# Edits to a helical minibinder against a Serratia RloB domain-containing protein

## The starting design

The starting design was a 64-residue minibinder that laid two helices against a mostly helical surface of its target, an RloB domain-containing protein from Serratia. All structures and binding outcomes described here were computed, not measured in an assay.

Target sequence: MSKKIRKLRVVNKTFLIVCEGVSDKKFLERIKRFTVQRDGGLRVTVDESGGGGPRGVLNRAINYPGQFDRKYMFIDSDIAITQEVAKISQRKNIQIIQSKPFCLEGLLLKSKGFAKEIRDSQHAKQEMRDLYNLDLVITERWYEEHLTQEFFLSVIDDERNPSSRIFAEIRGMFIL

Starting binder sequence: MSEREREALENLQDLLELLREEGPSMSPEEYAEWLQFYADAAANLARVRAEDRRRRRAGGDDDQ

The two are predicted to dock like this:
Amino acid sequence: MSKKIRKLRVVNKTFLIVCEGVSDKKFLERIKRFTVQRDGGLRVTVDESGGGGPRGVLNRAINYPGQFDRKYMFIDSDIAITQEVAKISQRKNIQIIQSKPFCLEGLLLKSKGFAKEIRDSQHAKQEMRDLYNLDLVITERWYEEHLTQEFFLSVIDDERNPSSRIFAEIRGMFIL
Amino acid sequence: MSEREREALENLQDLLELLREEGPSMSPEEYAEWLQFYADAAANLARVRAEDRRRRRAGGDDDQ
Repeated sequence: MSKKIRKLRVVNKTFLIVCEGVSDKKFLERIKRFTVQRDGGLRVTVDESGGGGPRGVLNRAINYPGQFDRKYMFIDSDIAITQEVAKISQRKNIQIIQSKPFCLEGLLLKSKGFAKEIRDSQHAKQEMRDLYNLDLVITERWYEEHLTQEFFLSVIDDERNPSSRIFAEIRGMFIL
Repeated sequence: MSEREREALENLQDLLELLREEGPSMSPEEYAEWLQFYADAAANLARVRAEDRRRRRAGGDDDQ
């Protein structure tokens, strides 16, 4: 019975993940929901910069209020990371994880076995909409149906899956 | 000085140190981007200082 009481003496680690937009935030929150255990000693904060590309995300992470044991940027790969973003993120100890190819939709398509070459971010987004009959954006229902814990871990465990390595990096943002 | 103001100042100092260390080898494009980071850091410091002044006024009384 007393095991339901907060583990007040457990040292909590706190991680920050800043991403580019609301779509990325919903993806990360989905992963957080099935990966982070409530009393596991880890708190993960996910926020989005709302624009400005990699620089905007980095600035948001640098200026985010509070103390964090780790800070991450989760960004698309269709915009090159400049030397200044790389140097500053390194000095501030902020790790960069990129969705590939091009964007989140590209990563998800490849994780699901999409065989055709993806040419750019717009192509990835259009193929995602067409394949899953989505109107505009990836829906909560899509994540519930297609991005389950079992699927996520199966991608990581299958080294032949093109998204395996990046999914493993993403998982690493939500574990001690 | 507040914790937030110290952190904002440290960020500016880090950017100035980066410029001192890497400035001679920066391309014009790299320098322009460094300037954007510096401007953002300065704006953040100004915002933190304004928030700290507001806190002191709220704790000390009205604005007459």

On binder helix 1, L15 and L18 rested against target I88, and E7 hydrogen-bonded to target Q67. The same helix formed salt bridges from D14 to target K92, from E17 and E21 to target R91, and from E22 to target K87. On helix 2, F37 sat among target residues including L58, V85 and I88, while its polar neighbors met target R55, N59, N63, T82 and E84. This design was the first lead, and each round edited the current lead, meaning the best design so far.

## The target loop and the charged contacts

Round 1 changed E to M at position 3 and Q to R at position 36. Binder E3 had grazed target Q67, and Q36 had rested against target R55. For this pair, predicted binding was lower. The variant could not be placed reliably on the target. Repulsion between the new arginine and target R55 was plausible, but the two edits were not separated.

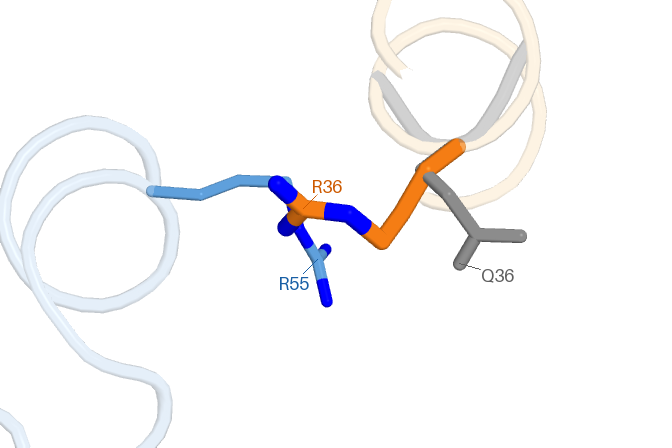
Q to R at position 36, overlaid on the earlier pose, with the old side chain gray, the new one orange and target R55 blue. Here and below, any dashes link polar atoms that lie close in one sampled model; the description keeps to bonds found in a majority of the models.

Round 2 changed D to H at position 14, where the aspartate had formed a salt bridge with target K92. The edit was predicted to be strongly detrimental to binding. No dependable pose emerged. Histidine is bulkier and mostly uncharged, so it probably could not replace the carboxylate's attraction to the lysine.

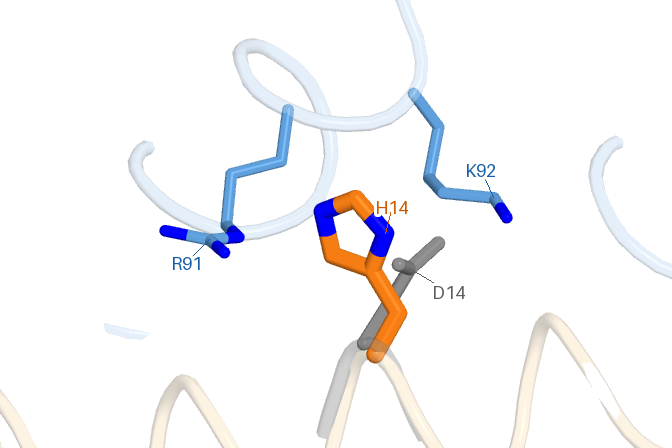
D to H at position 14, overlaid on the earlier pose beside target R91 and K92.

Round 3 changed E to Q at position 7, which had hydrogen-bonded to target Q67. Binding was expected to increase relative to the current lead, and the edit was carried forward. Binder Q7 now bonded to the backbone of target G66. Binder N11 also gained packing and a hydrogen bond to the backbone at target I62, and D14 settled against target K92. Unlike a carboxylate, an amide can donate a hydrogen bond, which may have suited this loop.

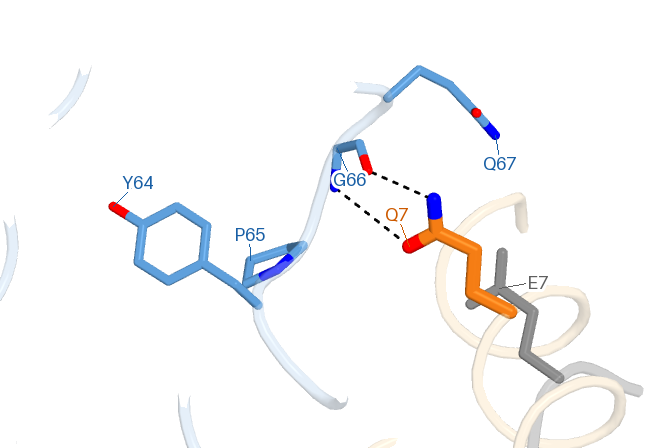
E to Q at position 7, beside target Y64, P65, G66 and Q67.

## Along helix 1

Round 4 changed E to W at position 17, a salt-bridge partner of target R91. For this edit, modelled binding was lower. The tryptophan lay against R91 and the pose shifted. New salt bridges joined binder D14 to target R91 and binder E30 to target R55, but binder E21 lost R91 and binder E33 lost its hydrogen bond to target T82. The new contacts apparently did not make up for those displaced.

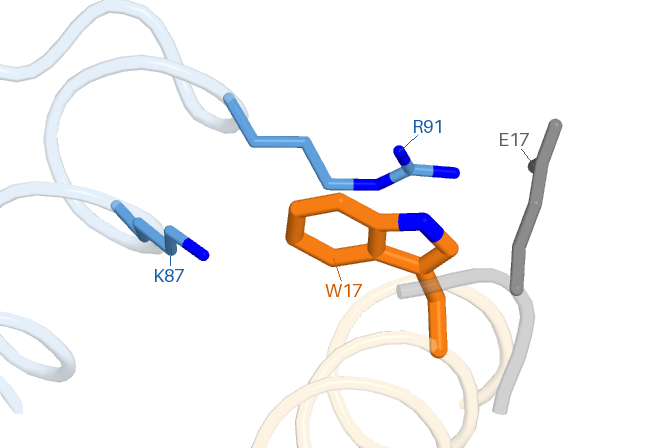
E to W at position 17, near target K87 and R91.

Round 5 changed L to F at position 15 and E to P at position 21. The leucine had touched target I88, and the glutamate had paired with target R91. Together, the edits were computed to be highly detrimental to binding. The binder's placement became uncertain. Proline could have disrupted the helix as well as removing a charge, and phenylalanine could have crowded I88.

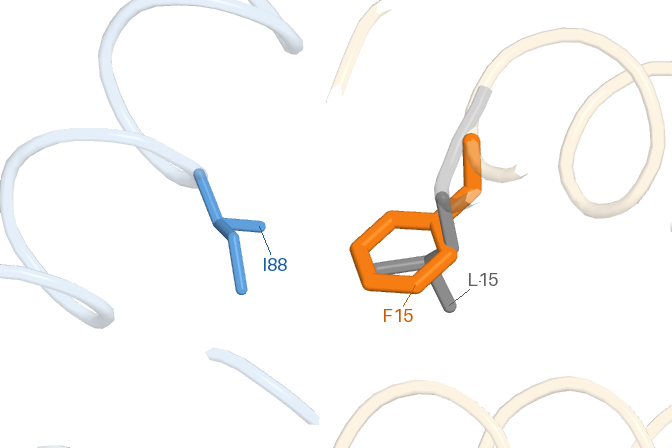
L to F at position 15, overlaid on the earlier pose beside target I88.

Round 6 changed N to S at position 11. The asparagine had lain against target I62 and hydrogen-bonded to both its backbone and target K92. Binding was expected to decrease relative to the current lead. Serine only brushed those residues and was probably too short to link them.

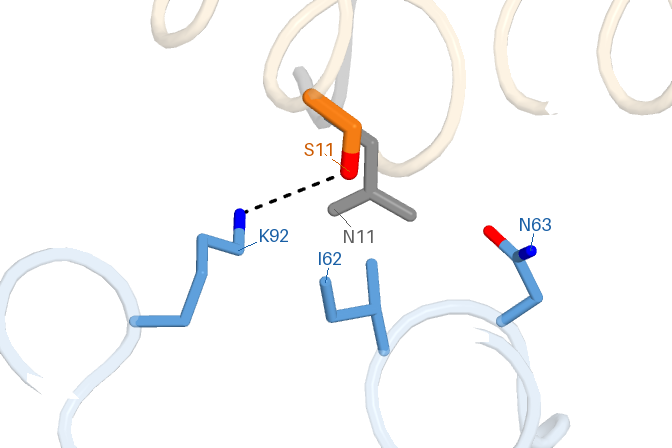
N to S at position 11, with target I62, N63 and K92.

Round 7 changed E to Y at position 21, the site of a salt bridge to target R91. Predicted binding for this variant was much lower. There was no reliable pose to inspect, but the result suggested that a large neutral ring could not stand in for the acid.

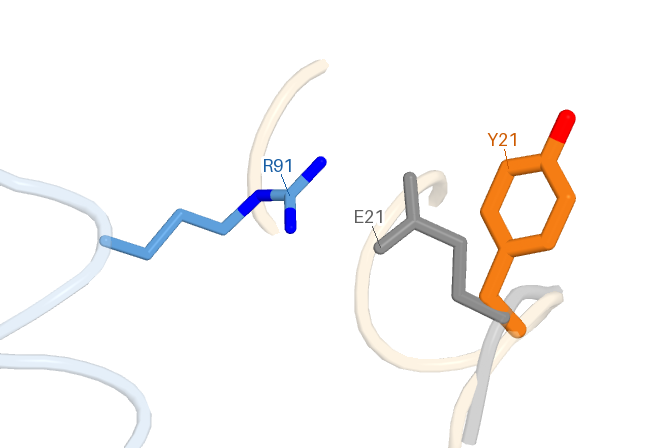
E to Y at position 21, overlaid on the earlier pose beside target R91.

## The hydrophobic patch and its surroundings

Round 8 changed E to W at position 22 and F to M at position 37. Binder E22 had paired with target K87, and F37 had nestled against target R55, L58, V85 and I88. The combination was predicted to be very detrimental to binding. No trustworthy arrangement was found. Loss of the salt bridge, the aromatic packing or both could have been responsible.

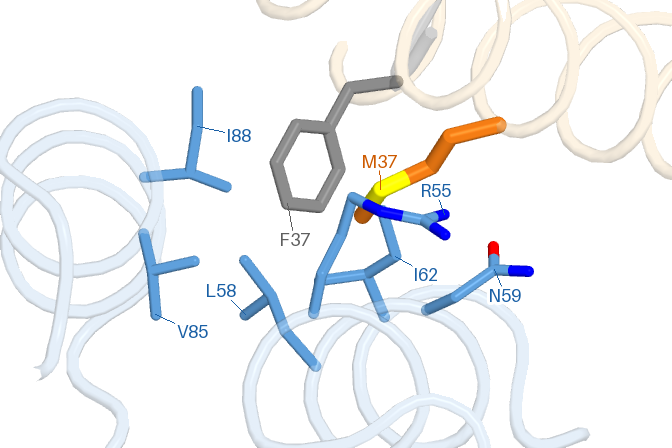
F to M at position 37, among target R55, L58, N59, I62, V85 and I88.

Round 9 changed Q to H at position 7 and D to Y at position 14. The glutamine had bonded to the backbone of target G66, while the aspartate had made a salt bridge with target K92 and a backbone hydrogen bond with target R91. Binding was expected to fall far below that of the current lead. The pose was unresolved. As in round 2, the acid at position 14 was gone, although the other edit may also have contributed.

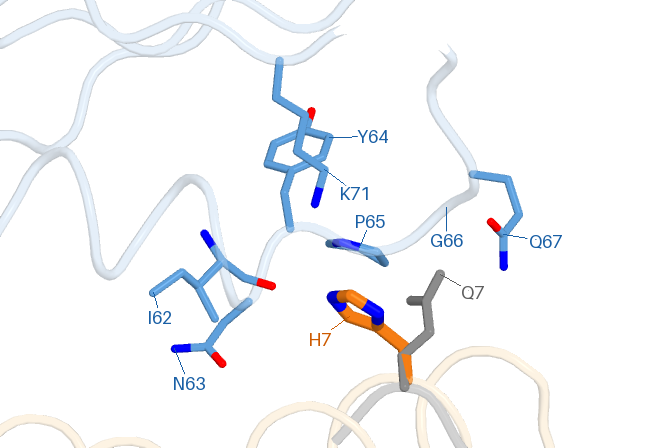
Q to H at position 7, overlaid on the earlier pose near target residues I62 through Q67.

Round 10 changed N to G at position 44, which had leaned on target N63. For this edit, computed binding was lower. Glycine kept no consistent contact with the target, and its flexibility may also have loosened helix 2.

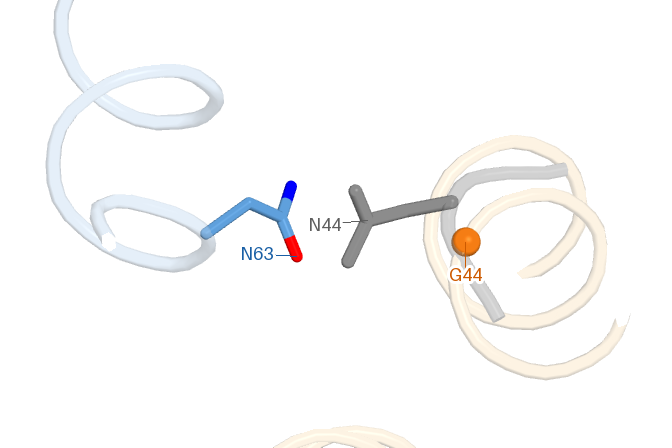
N to G at position 44, opposite target N63.

Round 11 changed D to H at position 14 and F to W at position 37. The aspartate had engaged target R91 and K92, and the phenylalanine had contacted target R55, L58, V85 and I88. The pair was modelled as severely detrimental to binding. The variant had no well-defined pose. Because the histidine edit alone had caused a large drop earlier, this round said little about tryptophan.

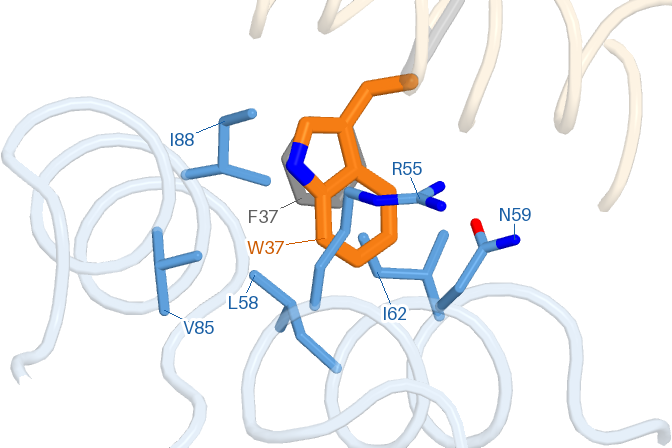
F to W at position 37, overlaid on the earlier pose among target R55, L58, V85 and I88.

Round 12 changed E to K at position 17, where the glutamate had paired with target R91. Binding was expected to decrease sharply relative to the current lead. The binder could not be positioned with confidence. Lysine probably turned attraction to R91 into repulsion, consistent with the milder loss for neutral tryptophan here.

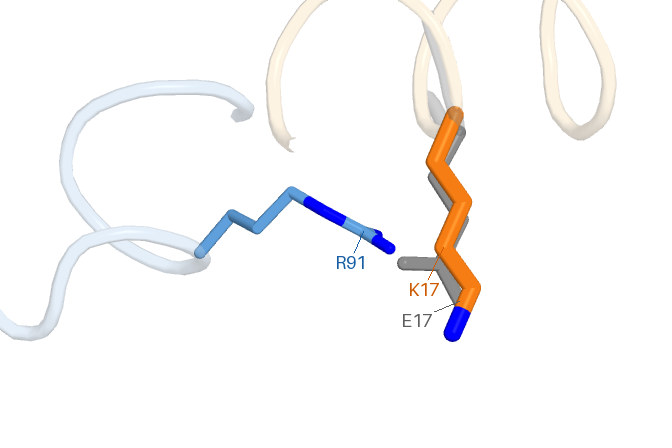
E to K at position 17, overlaid on the earlier pose beside target R91.

## Along helix 2

Round 13 changed Q to Y at position 36, which had both touched and hydrogen-bonded to target R55. Predicted binding for this edit was lower. Tyrosine lay against target R55 and N59 without that hydrogen bond. The salt bridge to R55 passed from binder D40 to binder E33, which lost its packing against target T82. The ring may have disturbed a polar network that accommodated glutamine more easily.

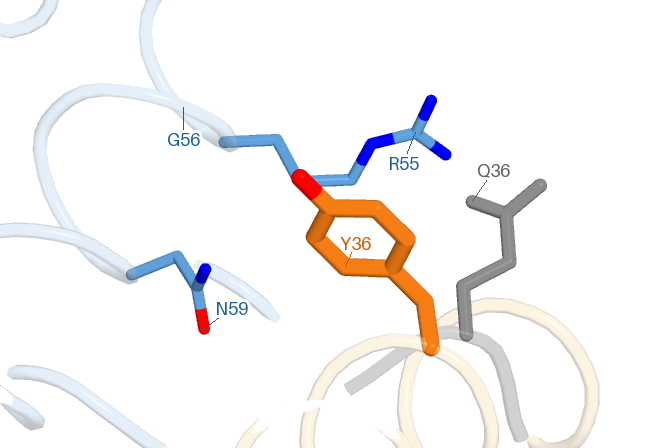
Q to Y at position 36, with target R55, G56 and N59.

Round 14 changed A to V at position 41, where alanine had made no lasting contact with the target. The edit was predicted to be beneficial for binding and joined Q7 in the current lead. Valine lightly touched target I62 and N63. It may have filled a small gap, though such faint contacts did not fully explain the gain.

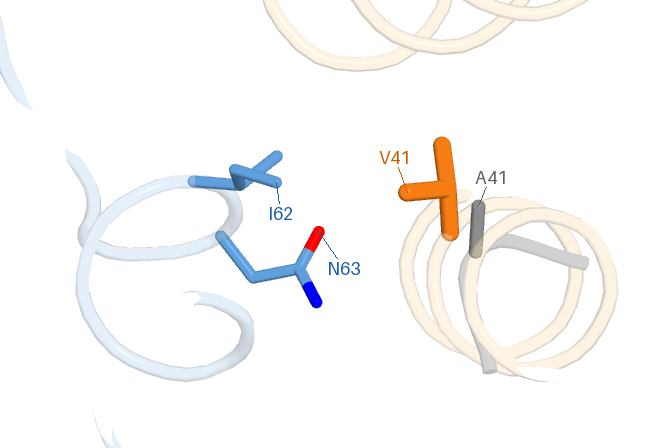
A to V at position 41, near target I62 and N63.

Round 15 changed E to S at position 30 and D to N at position 40. Binder E30 had paired with target K87 but also pressed against the like-charged target E84. Binder D40 had paired with target R55 and touched target N59. Binding was expected to increase relative to the current lead, and both edits were kept. Serine still contacted E84, and asparagine added a hydrogen bond to N59. Relief of repulsion, the new bond or both may have outweighed the lost salt bridges.

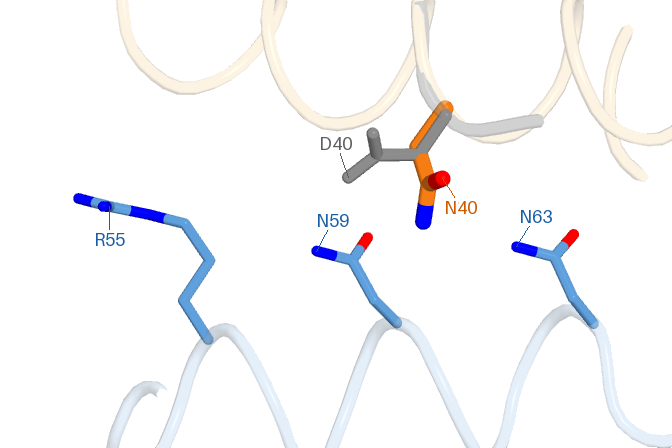
D to N at position 40, with target R55, N59 and N63.

## Central and outlying positions on both helices

Round 16 changed L to M at position 18, which had rested on target I88. For this edit, modelled binding was much lower. Methionine reached target E84 as well as I88, and binder E21 switched from target R91 to K87. Binder E3 and Q7 lost their hydrogen bonds to the target loop. The longer side chain may have redistributed contacts along helix 1 at that loop's expense.

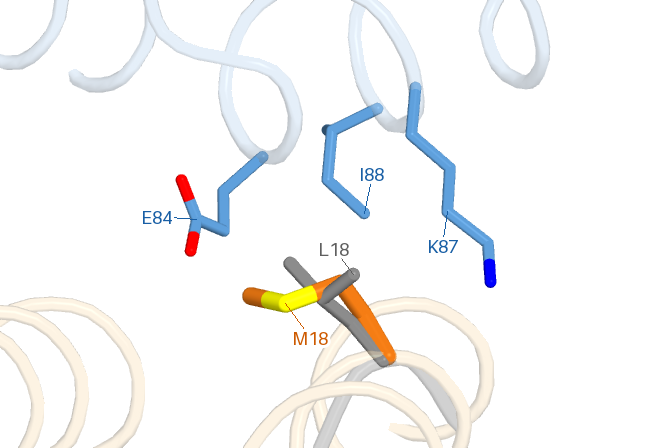
L to M at position 18, with the old binder overlaid on the new pose near target E84, K87 and I88.

Round 17 changed R to A at position 47, which had no persistent target contact. The edit was computed to be strongly detrimental to binding. No reliable pose remained, and direct contacts did not explain the loss. An effect on the binder's own fold or charge balance was possible.

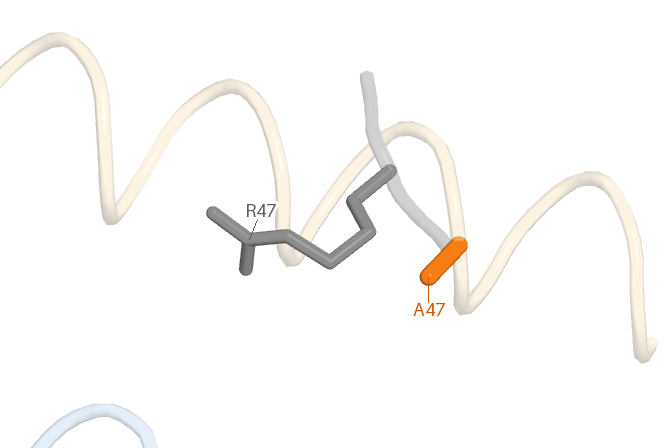
R to A at position 47, with no target residue close enough to be drawn.

Round 18 changed E to Q at position 33. The glutamate had touched target R55, T82 and E84 and hydrogen-bonded to T82. Binding was expected to drop far below that of the current lead. Glutamine engaged only R55, now with a hydrogen bond. Binder S30 lost target E84, while binder W34 gained target I88. The acid had probably helped hold this end of helix 2 against target T82 and E84.

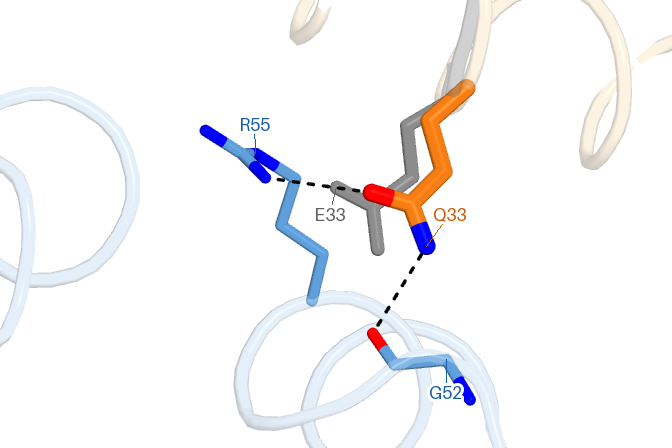
E to Q at position 33, with the old binder overlaid on the new pose near target G52 and R55.

Round 19 changed E to Q at position 21, which had formed a salt bridge with target R91. Predicted binding for this variant was much lower. Glutamine made only glancing contact with R91. Since it is nearly the same size as glutamate, the missing charge was the likely cause, in keeping with the tyrosine and proline variants.

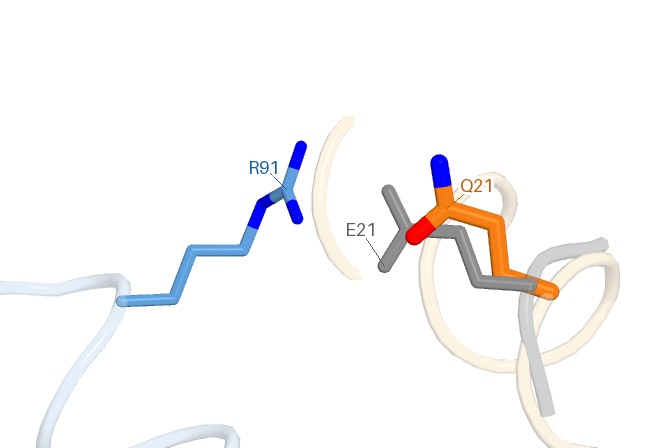
E to Q at position 21, with the old binder overlaid on the new pose beside target R91.

## The whole interface

The best design came from round 15, and its predicted binding was far better than that of the starting design, with a confidently modelled interface. It carried E to Q at position 7, E to S at position 30, D to N at position 40 and A to V at position 41.

Final binder sequence: MSERERQALENLQDLLELLREEGPSMSPESYAEWLQFYANVAANLARVRAEDRRRRRAGGDDDQ

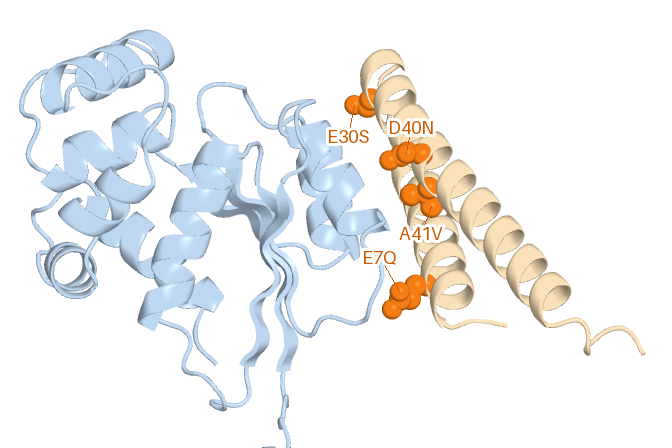
The final complex, with the target pale blue, the binder pale orange and the side chains that differ from the start shown as orange spheres.

The predictions favored a hydrophobic center bordered by closely matched charged and polar groups. Binder L15, L18 and F37 gathered on target I88, with F37 also covering target L58, I62 and V85. Leucine was strongly preferred to methionine at position 18, and valine beat alanine at position 41. Positions 15 and 37 were changed only alongside other edits, so their tolerance remained uncertain.

Facing target K87, R91 and K92, the predictions favored acids on helix 1. Single edits supported this at binder positions 14, 17 and 21, while the evidence for E22 came from its salt bridge and a paired edit. Near target I62, N63 and G66, they favored amides at binder positions 7, 11 and 44. Helix 2 did best with glutamate at 33, glutamine at 36 and, taken together, neutral S30 and N40.

The predictions argued against neutralizing or reversing the acids opposite target R91 and K92, replacing polar contacts with bulky rings, and shortening binder N11 or N44. They also favored keeping binder R47, even though it made no steady contact with the target.